User: The target is UDP-3-O-acylglucosamine N-acyltransferase.

Target sequence: MEKNKKLVIVGAGELAMIAYEYFTYDSSYEVVGFAVEREYLRETSLYELPIVPFEELEASFAVHQHEAFVAIPASGLNRLRTRLYEAVKEKGYTCATYISSRAFVWRNAKIGDNCFIFEHNTVQPFVEIGNNVILWSGNHIGHRSVIEDNCFLSSHVVVSGYCRIGNSTFIGVNATINDRINVARDCVIASGSLVNKHLQEPERIYYGAPAQELPKKSALKVKF

Starting binder: GKRLTDEEIYEEAKDIARIIVEDRKKKRKENGESDDVDPEEEFQEALAIALNILLIVRPFQDEQ

A model of the two together, with the target as the first chain:
């Protein structure tokens, strides 16, 4: 694919390596380097490209010559990715979004920046996906549903039509959200759950079929 | 970066399992159901649920 944009990836872990592969071989972006916060800097190169301190990102990759992508998974219920994404934006970068050439995304769906949409996702008409959202392989996002900012959906999740998935929520593999369901912000929905009613309490863990709340323990306290 | 060890995950799973067992006992009482359950079997079932919760998120705990 013709390369006409330069990209720096924030992160040097597994998702950063996956992002390198997908941006390099399935987009118009040329990945030219990586950045991690100095505290976490251990190696100086990855894929024979530099890894620089995030604190010196602008000095290494000029803001007006590069776009950025924050490739951090769900650590801290998406808080690490969110903090770094916000810092990248504050530095003045445009953040890239990756959408697999093997995904189905209807023409009037809206998708924000710093999103990563893996293969075999279906995004139906009138869907809105916010910023900094990760959809792993094979999800279905039903018509008119909203995925708010900073969410992380694992693989094979079904979000039915007219749903709203609240900010920073994590949805585990193969969970199902029935139609017209609102899920509050900062929730963890365990793998294989069937959500058949609104999940109104934020910062909660839900599990099972039908889904029920895990009492006492906050989703923010799960060691991601 | 920071990655939880198998031992740390297992200890947290035990804590979650205790919460699940306590909640199930409370619900049985509220519903007028029998509390004639094998405590070890109930704990092991709750532990499996807790591990499922924790292990779903574990692959996505990678640090920078």
């Amino acid at each position: 694919m013709e390369k006409n944009k330069k990209l720096v990836i924030v992160g040097a872990g597994e998702l950063a390596m996956i992002a390198y592969e997908y941006f390099t071989y399935d987009s118009s972006y040329e990945v030219v380097g990586f950045a991690v916060e100095r505290e976490y800097l251990r190696e100086t190169s990855l894929y024979e490209l530099p890894i620089v301190p995030f604190e010196e990102l602008e000095a290494s990759f000029a803001v007006h010559q590069h776009e950025a992508f924050v490739a951090i998974p769900a650590s801290g219920l998406n808080r690490l990715r969110t903090r770094l994404y916000e810092a990248v934006k504050e530095k003045g970068y445009t953040c890239a979004t990756y959408i697999s050439s093997r995904a189905f995304v209807w023409r009037n769906a809206k998708i924000g920046d710093n999103c990563f949409i893996f293969e075999h996702n279906t995004v139906q008409p009138f869907v809105e996906i916010g910023n900094n959202v990760i959809l792993w392989s094979g999800n279905h996002i039903g018509h008119r549903s909203v995925i708010e900012d900073n969410c992380f959906l694992s693989s094979h999740v079904v979000v039915s039509g007219y749903c709203r998935i609240g900010n920073s929520t994590f949805i585990g593999v193969n969970a199902t959200i029935n139609d017209r369901i609102n899920v509050a912000r900062d929730c963890v929905i365990a793998s294989g759950s069937l959500v058949n009613k609104h999940l109104q309490e934020p910062e909660r863990i839900y599990y099972g079929a039908p889904a029920q709340e895990l009492p006492k323990k906050s989703a923010l306290k799960v060691k991601f | 970066g920071k990655r939880l060890t198998d031992e740390e995950i297992y200890e947290e799973a035990k804590d979650i399992a205790r919460i699940i067992v306590e909640d199930r006992k409370k619900k049985r009482k509220e519903n007028g159901e029998s509390d004639d359950v094998d405590p070890e079997e109930e704990f092991q079932e709750a532990l499996a649920i807790a591990l499922n919760i924790l292990l779903i998120v574990r692959p996505f705990q990678d640090e920078q």

Advisor: Every structure here, and every gain, loss or tie in binding, is computed rather than measured.

User: The first round makes binder mutations I19F and I53A. I19 rests against target L214 and P215, and I53 against target I205 and Y207. Is this variant a weaker or stronger partner?

Advisor: Far weaker, the prediction says. The binder has no reliable placement on the target. A bulkier ring in helix 1 or lost hydrophobic contact in helix 2 could be responsible. The start remains the running best.

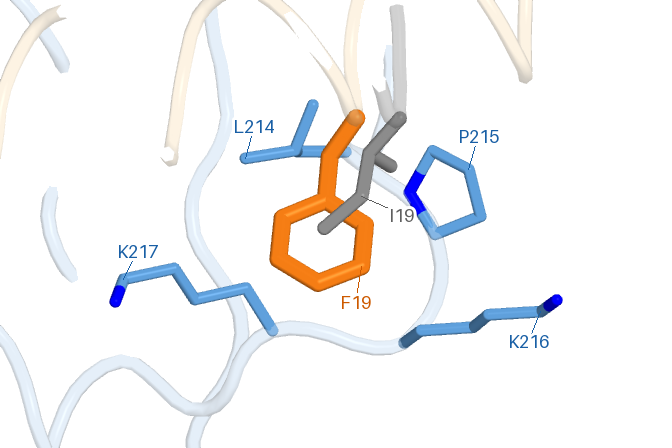
I19F near target L214, P215, K216 and K217, with the old side chain gray, the new one orange and target residues blue. These views use one predicted model apiece and draw its polar contacts as dashes; the text counts only contacts that most of the models share.

User: Next come E12A and I20L. E12 forms salt bridges with target K217 and K223, and I20 touches target L214. Is the pair positive, negative or null for affinity?

Advisor: Negative, as modelled. Again no convincing pose emerges, so contacts cannot show which mutation is responsible.

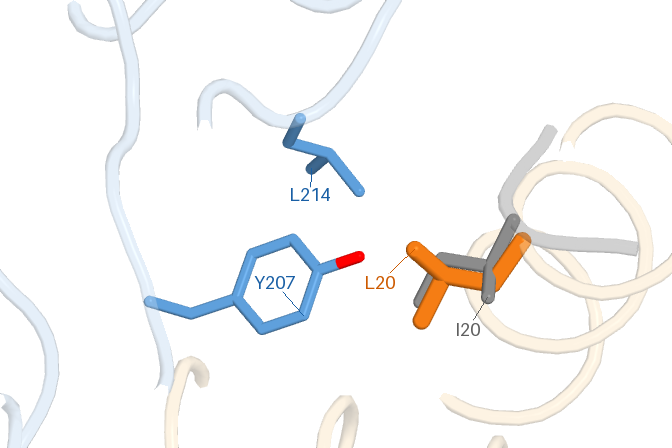
I20L beside target Y207 and L214.

User: Q61H and D62S alter the binder's tail. Q61 hydrogen-bonds to the target's K223 backbone and touches F224, while D62 grazes target S75. Which word fits the binding, stronger or weaker?

Advisor: Neither; it is predicted to be about equal. Neither new residue holds a steady contact, though binder I20 gains target Y207. The original pair probably contributes little, and the running best stands.

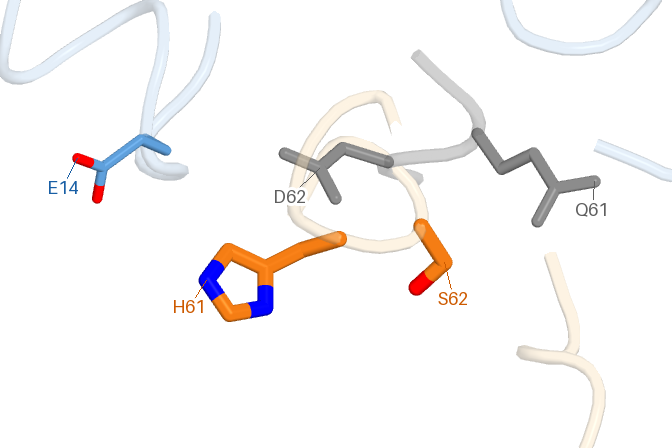
Q61H and D62S near target E14, with the old binder laid onto the new pose.

User: D23N changes a residue touching target P215, and I53V shortens the one against target I205 and Y207. Which describes this variant, a stronger binder than the running best or a weaker one?

Advisor: A weaker one, by prediction, with no dependable pose. Both rounds that shrink I53 lose ground, hinting that its bulk matters, though neither isolates it.

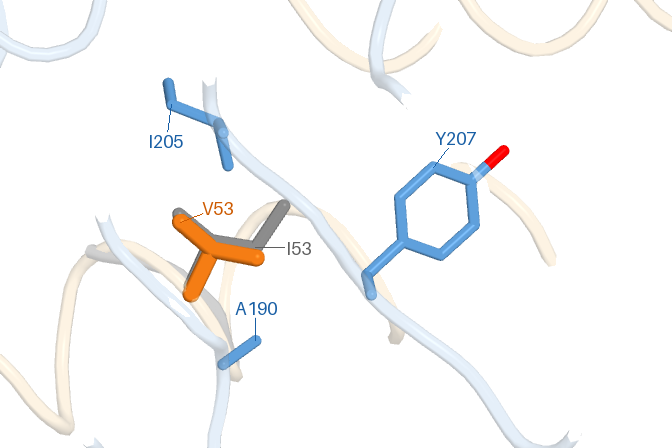
I53V beside target A190, I205 and Y207.

User: Binder L4 and E12 both touch target K223, and E12 pairs with its charge and that of K217. What's the verdict on L4I with E12H?

Advisor: Neutral. Computed binding is about unchanged. Both new residues touch K223, but the salt bridges vanish and binder I56 loses target S191. Those bridges seem dispensable.

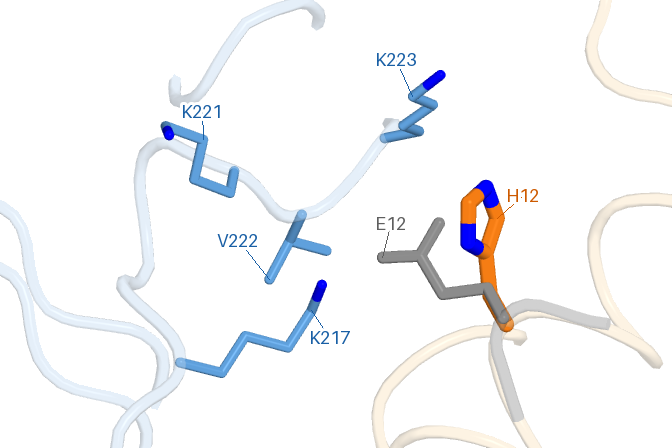
E12H among target K217, K221, V222 and K223.

User: Binder I49 lies against target Y207, and E63 skims target G13. How's binding affected by I49V and E63F?

Advisor: It isn't, really, in the model. V49 still reaches Y207, and F63 only brushes target G11, G13, I72 and P73. The ring apparently finds little to bury itself against.

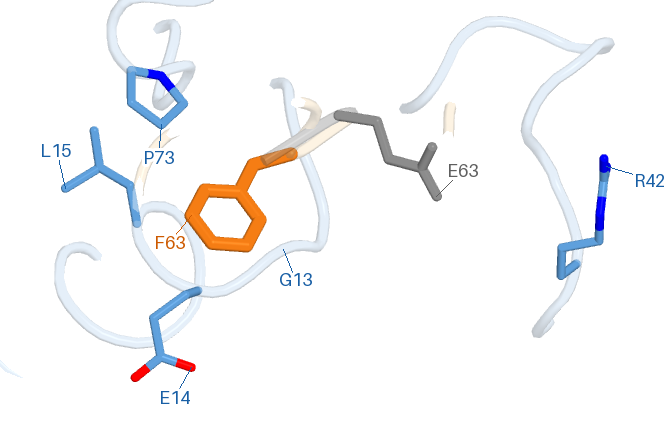
E63F near target G13, E14, L15, R42 and P73.

User: I53A returns with E63P, replacing the residue on target I205 and Y207 and the one skimming G13. Is this a weaker or stronger partner?

Advisor: Weaker, it appears from the prediction, and its placement is uncertain. Proline may restrict the tail, but a smaller residue 53 is the recurring suspect, plausibly leaving a hydrophobic patch uncovered.

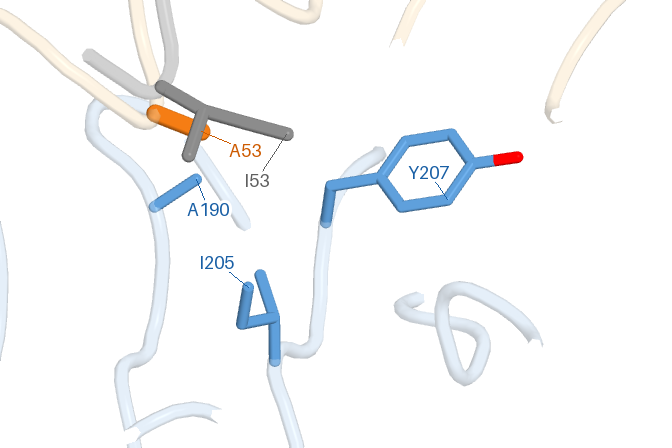
I53A beside target A190, I205 and Y207.

User: Binder F60 nestles among target P73, W136, F152 and F170, while D62 grazes S75. Rate F60Y with D62W as positive, negative or null for affinity.

Advisor: Null is the expectation. Y60 loses P73 but keeps the aromatic neighbours, W62 meets target E14, and I20 gains target Y207. Either ring seems to suit position 60.

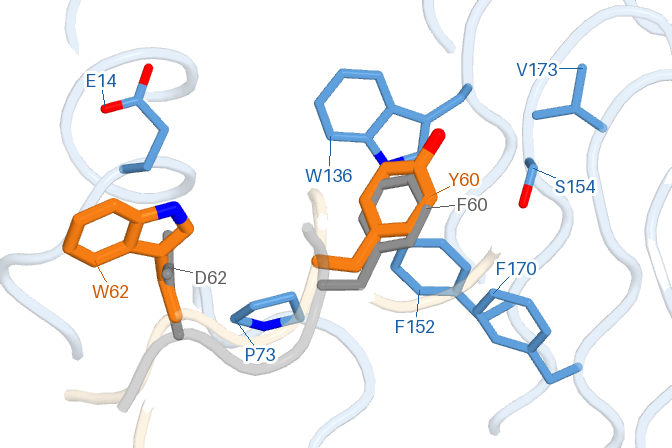
F60Y and D62W with target E14, P73, W136, F152 and F170.

User: I20L and E63D replace residues that touch target L214 and skim G13, respectively. Pick the word for binding: stronger or weaker?

Advisor: Neither; about equal, as computed. L20 touches target Y207 and L214, while binder K27 loses its hydrogen bond to target Q212 and binder Q64 leaves target I72. Leucine looks tolerable, so its earlier setback may reflect E12A or that combination.

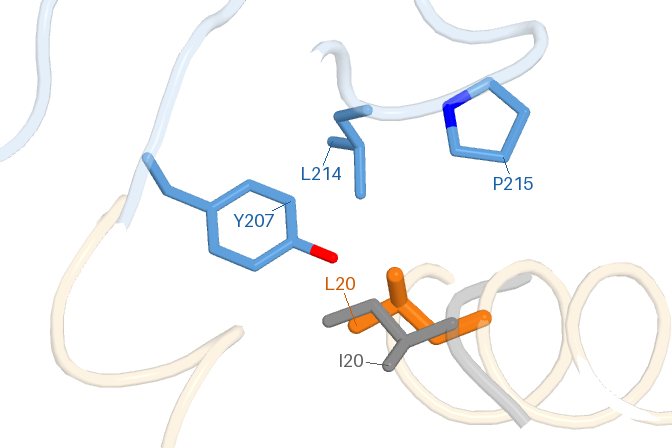
I20L with target Y207, L214 and P215.

User: Binder E22 forms a salt bridge with target K216, and Q61 contacts target K223 and F224. With E22K and Q61H, is the binder stronger or weaker than the running best?

Advisor: Neither; it is predicted to bind equivalently. K22 puts a like charge near K216, H61 has no lasting contact, and I20 gains target Y207. This bridge also seems to matter little, perhaps because water screens the charges. The start is still the running best.

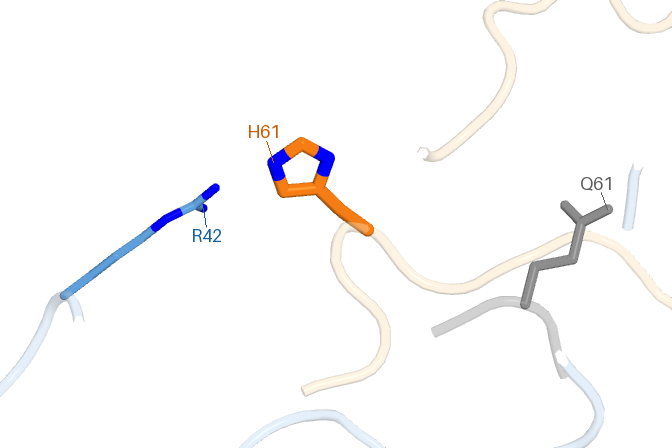
Q61H near target R42, with the old binder laid onto the new pose.

User: What's the verdict on Q61E with D62E? Q61 bonds to the target's K223 backbone and touches F224, and D62 just reaches target S75.

Advisor: Favourable: predicted binding improves, and both mutations enter the running best. E61 touches target S75 and F224 and hydrogen-bonds to the G76 backbone. E62 lies against target G13 and P73, bonds to the E14 backbone, and uses its own backbone to bond to S75. Glutamate's extra length may let it reach backbone groups that aspartate misses, though neither mutation is isolated.

Elsewhere, binder D15 gains a salt bridge to target K217, I9 and I20 gain target F224 and Y207 respectively, and I56 loses target F170.

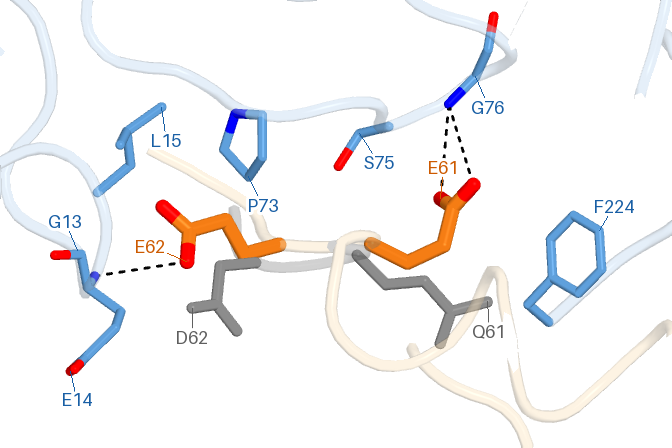
Q61E and D62E among target G13, E14, P73, S75, G76 and F224.

User: Binder I56 now touches target V173 and S191. F60 sits among target P73, A74, W136, F152, S154 and F170, with backbone bonds to A74 and S75. How's binding affected by I56S and F60Y?

Advisor: Positively, by a large predicted margin, and both are carried forward. S56 touches target A190 and hydrogen-bonds to the backbone and side chain of S191. Y60 keeps the backbone bonds and aromatic neighbours. Binder V57 gains target V188, while the contacts from binder I9 to F224 and E61 to G76 fade.

A small hydroxyl-bearing residue plausibly suits S191 better than a hydrophobic one. The earlier tie involving F60Y points toward serine, but the two may cooperate.

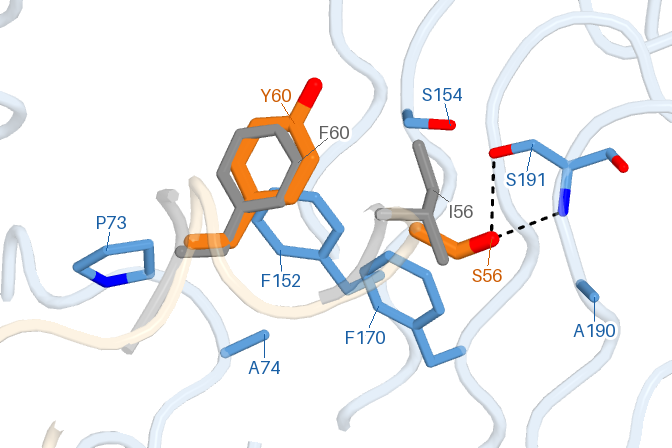
I56S and F60Y with target P73, A74, F152, S154, F170, A190 and S191.

User: Next are L54M and Y60I. L54 touches target F224, and Y60 occupies the aromatic cluster. Is this a weaker or stronger partner?

Advisor: Much weaker, as modelled. M54 only grazes target K223. I60 touches just target P73, without the backbone bonds, and binder E62 loses its bond to target S75. A branched side chain probably cannot replace the flat ring, although L54M may contribute.

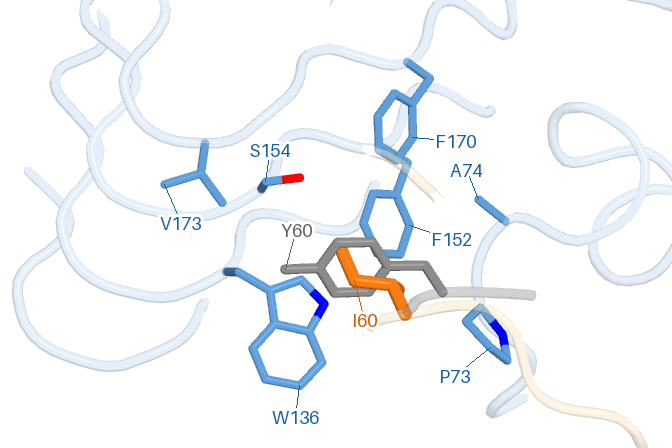
Y60I among target P73, A74, W136, F152 and F170.

User: Binder R58 leans on target F224, and Y60 on W136, F152, S154 and F170. Are R58K and Y60K positive, negative or null for affinity?

Advisor: Strongly negative, by prediction. K58 merely brushes target F170, K60 holds no stable contact, and binder L54, V57 and E61 lose contacts too. A flexible, charged residue likely suits the aromatic cluster poorly, though R58K may share the blame.

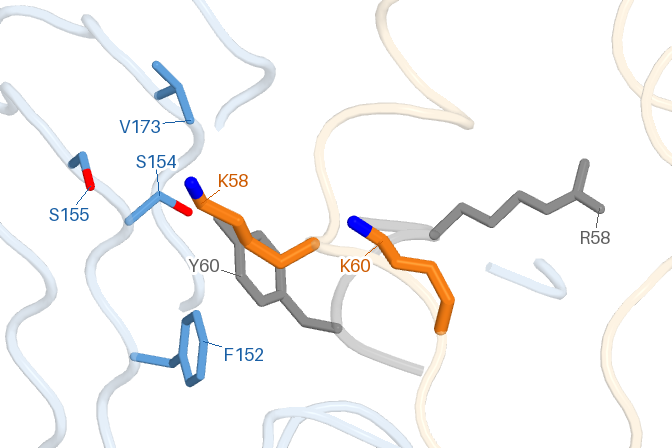
R58K and Y60K near target F152, S154, S155 and V173, with the old binder laid onto the new pose.

User: Binder S56 bonds to target S191, while Q64 bonds to target E37 amid V36, Y40, I72 and L84. Which word fits S56L with Q64K, stronger or weaker?

Advisor: Weaker, by a wide computed margin, with no trustworthy pose. Leucine lacks serine's hydroxyl, and lysine lacks glutamine's amide. Either substitution could disrupt a close polar fit.

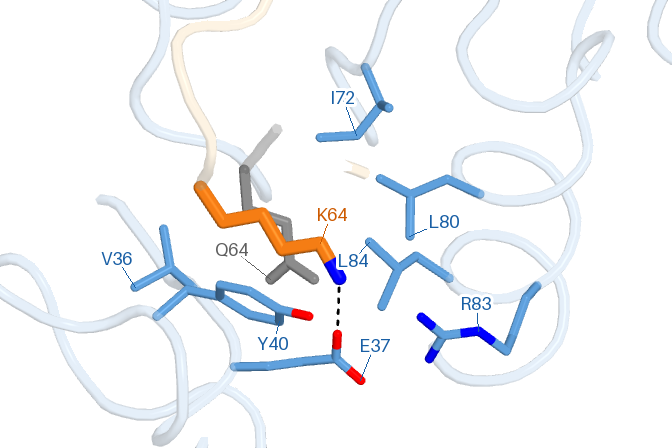
Q64K among target V36, E37, Y40, I72, L80, R83 and L84.

User: Binder E12 pairs with target K217, and D23 touches target P215. Do E12K and D23E give a stronger binder than the running best, or a weaker one?

Advisor: A weaker one, in the model, despite new contacts. K12 touches target K223 and bonds to the F224 backbone, and E23 forms a salt bridge with target K216. However, binder D15, I20 and V57 lose target K217, Y207 and V188 respectively, which may outweigh the gains.

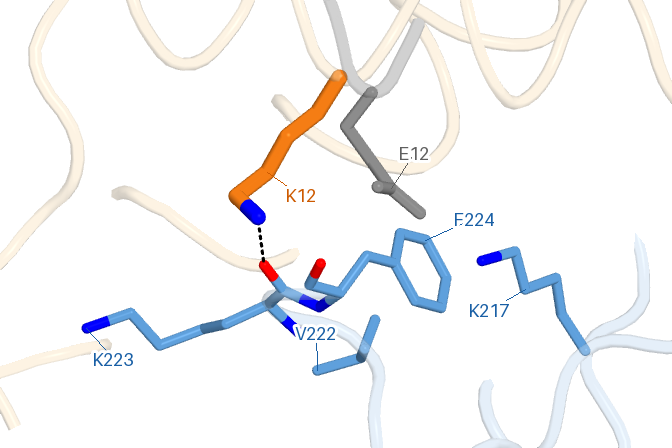
E12K beside target K217, V222, K223 and F224.

User: Binder I9 grazes target F224, and E61 touches target S75 and F224. What's the verdict on I9F with E61Q?

Advisor: Neutral, with predicted binding essentially unchanged, so neither is kept. F9 still only grazes F224, Q61 keeps F224 but loses S75, and binder R58 bonds to the F224 backbone. Since restoring glutamine seems to cost little, D62E probably explains the earlier gain in the tail.

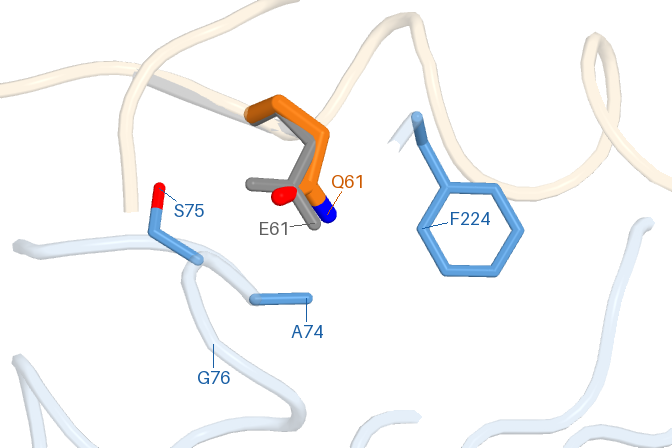
E61Q near target A74, S75, G76 and F224.

User: Which design is best overall?

Advisor: The one carrying I56S, F60Y, Q61E and D62E, which has a confidently modelled interface and is predicted to bind far better than the start.

Final binder: GKRLTDEEIYEEAKDIARIIVEDRKKKRKENGESDDVDPEEEFQEALAIALNILLSVRPYEEEQ

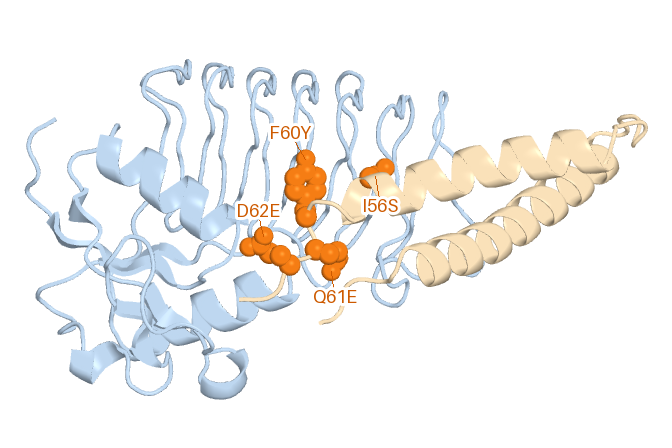
The whole final complex, with the target pale blue, the binder pale orange and side chains that differ from the start as orange spheres.

User: What does this target want from a binder?

Advisor: The predictions favor an aromatic ring at binder position 60 against target W136, F152 and F170, a small hydrogen-bonding residue at 56 beside target S191, and glutamate at 62 reaching the backbone of target E14 and L15. They also support keeping isoleucine at 53 over target I205 and Y207, aliphatic residues at 19 and 20 along target L214 and P215, and glutamine at 64 by target E37.

Positions 4, 22, 49 and 61 look more forgiving. The changes to avoid appear to be shrinking 53, removing the ring at 60, placing alanine or lysine at 12, and combining leucine at 56 with lysine at 64. Because the mutations come in pairs, each preference for a single position remains an inference.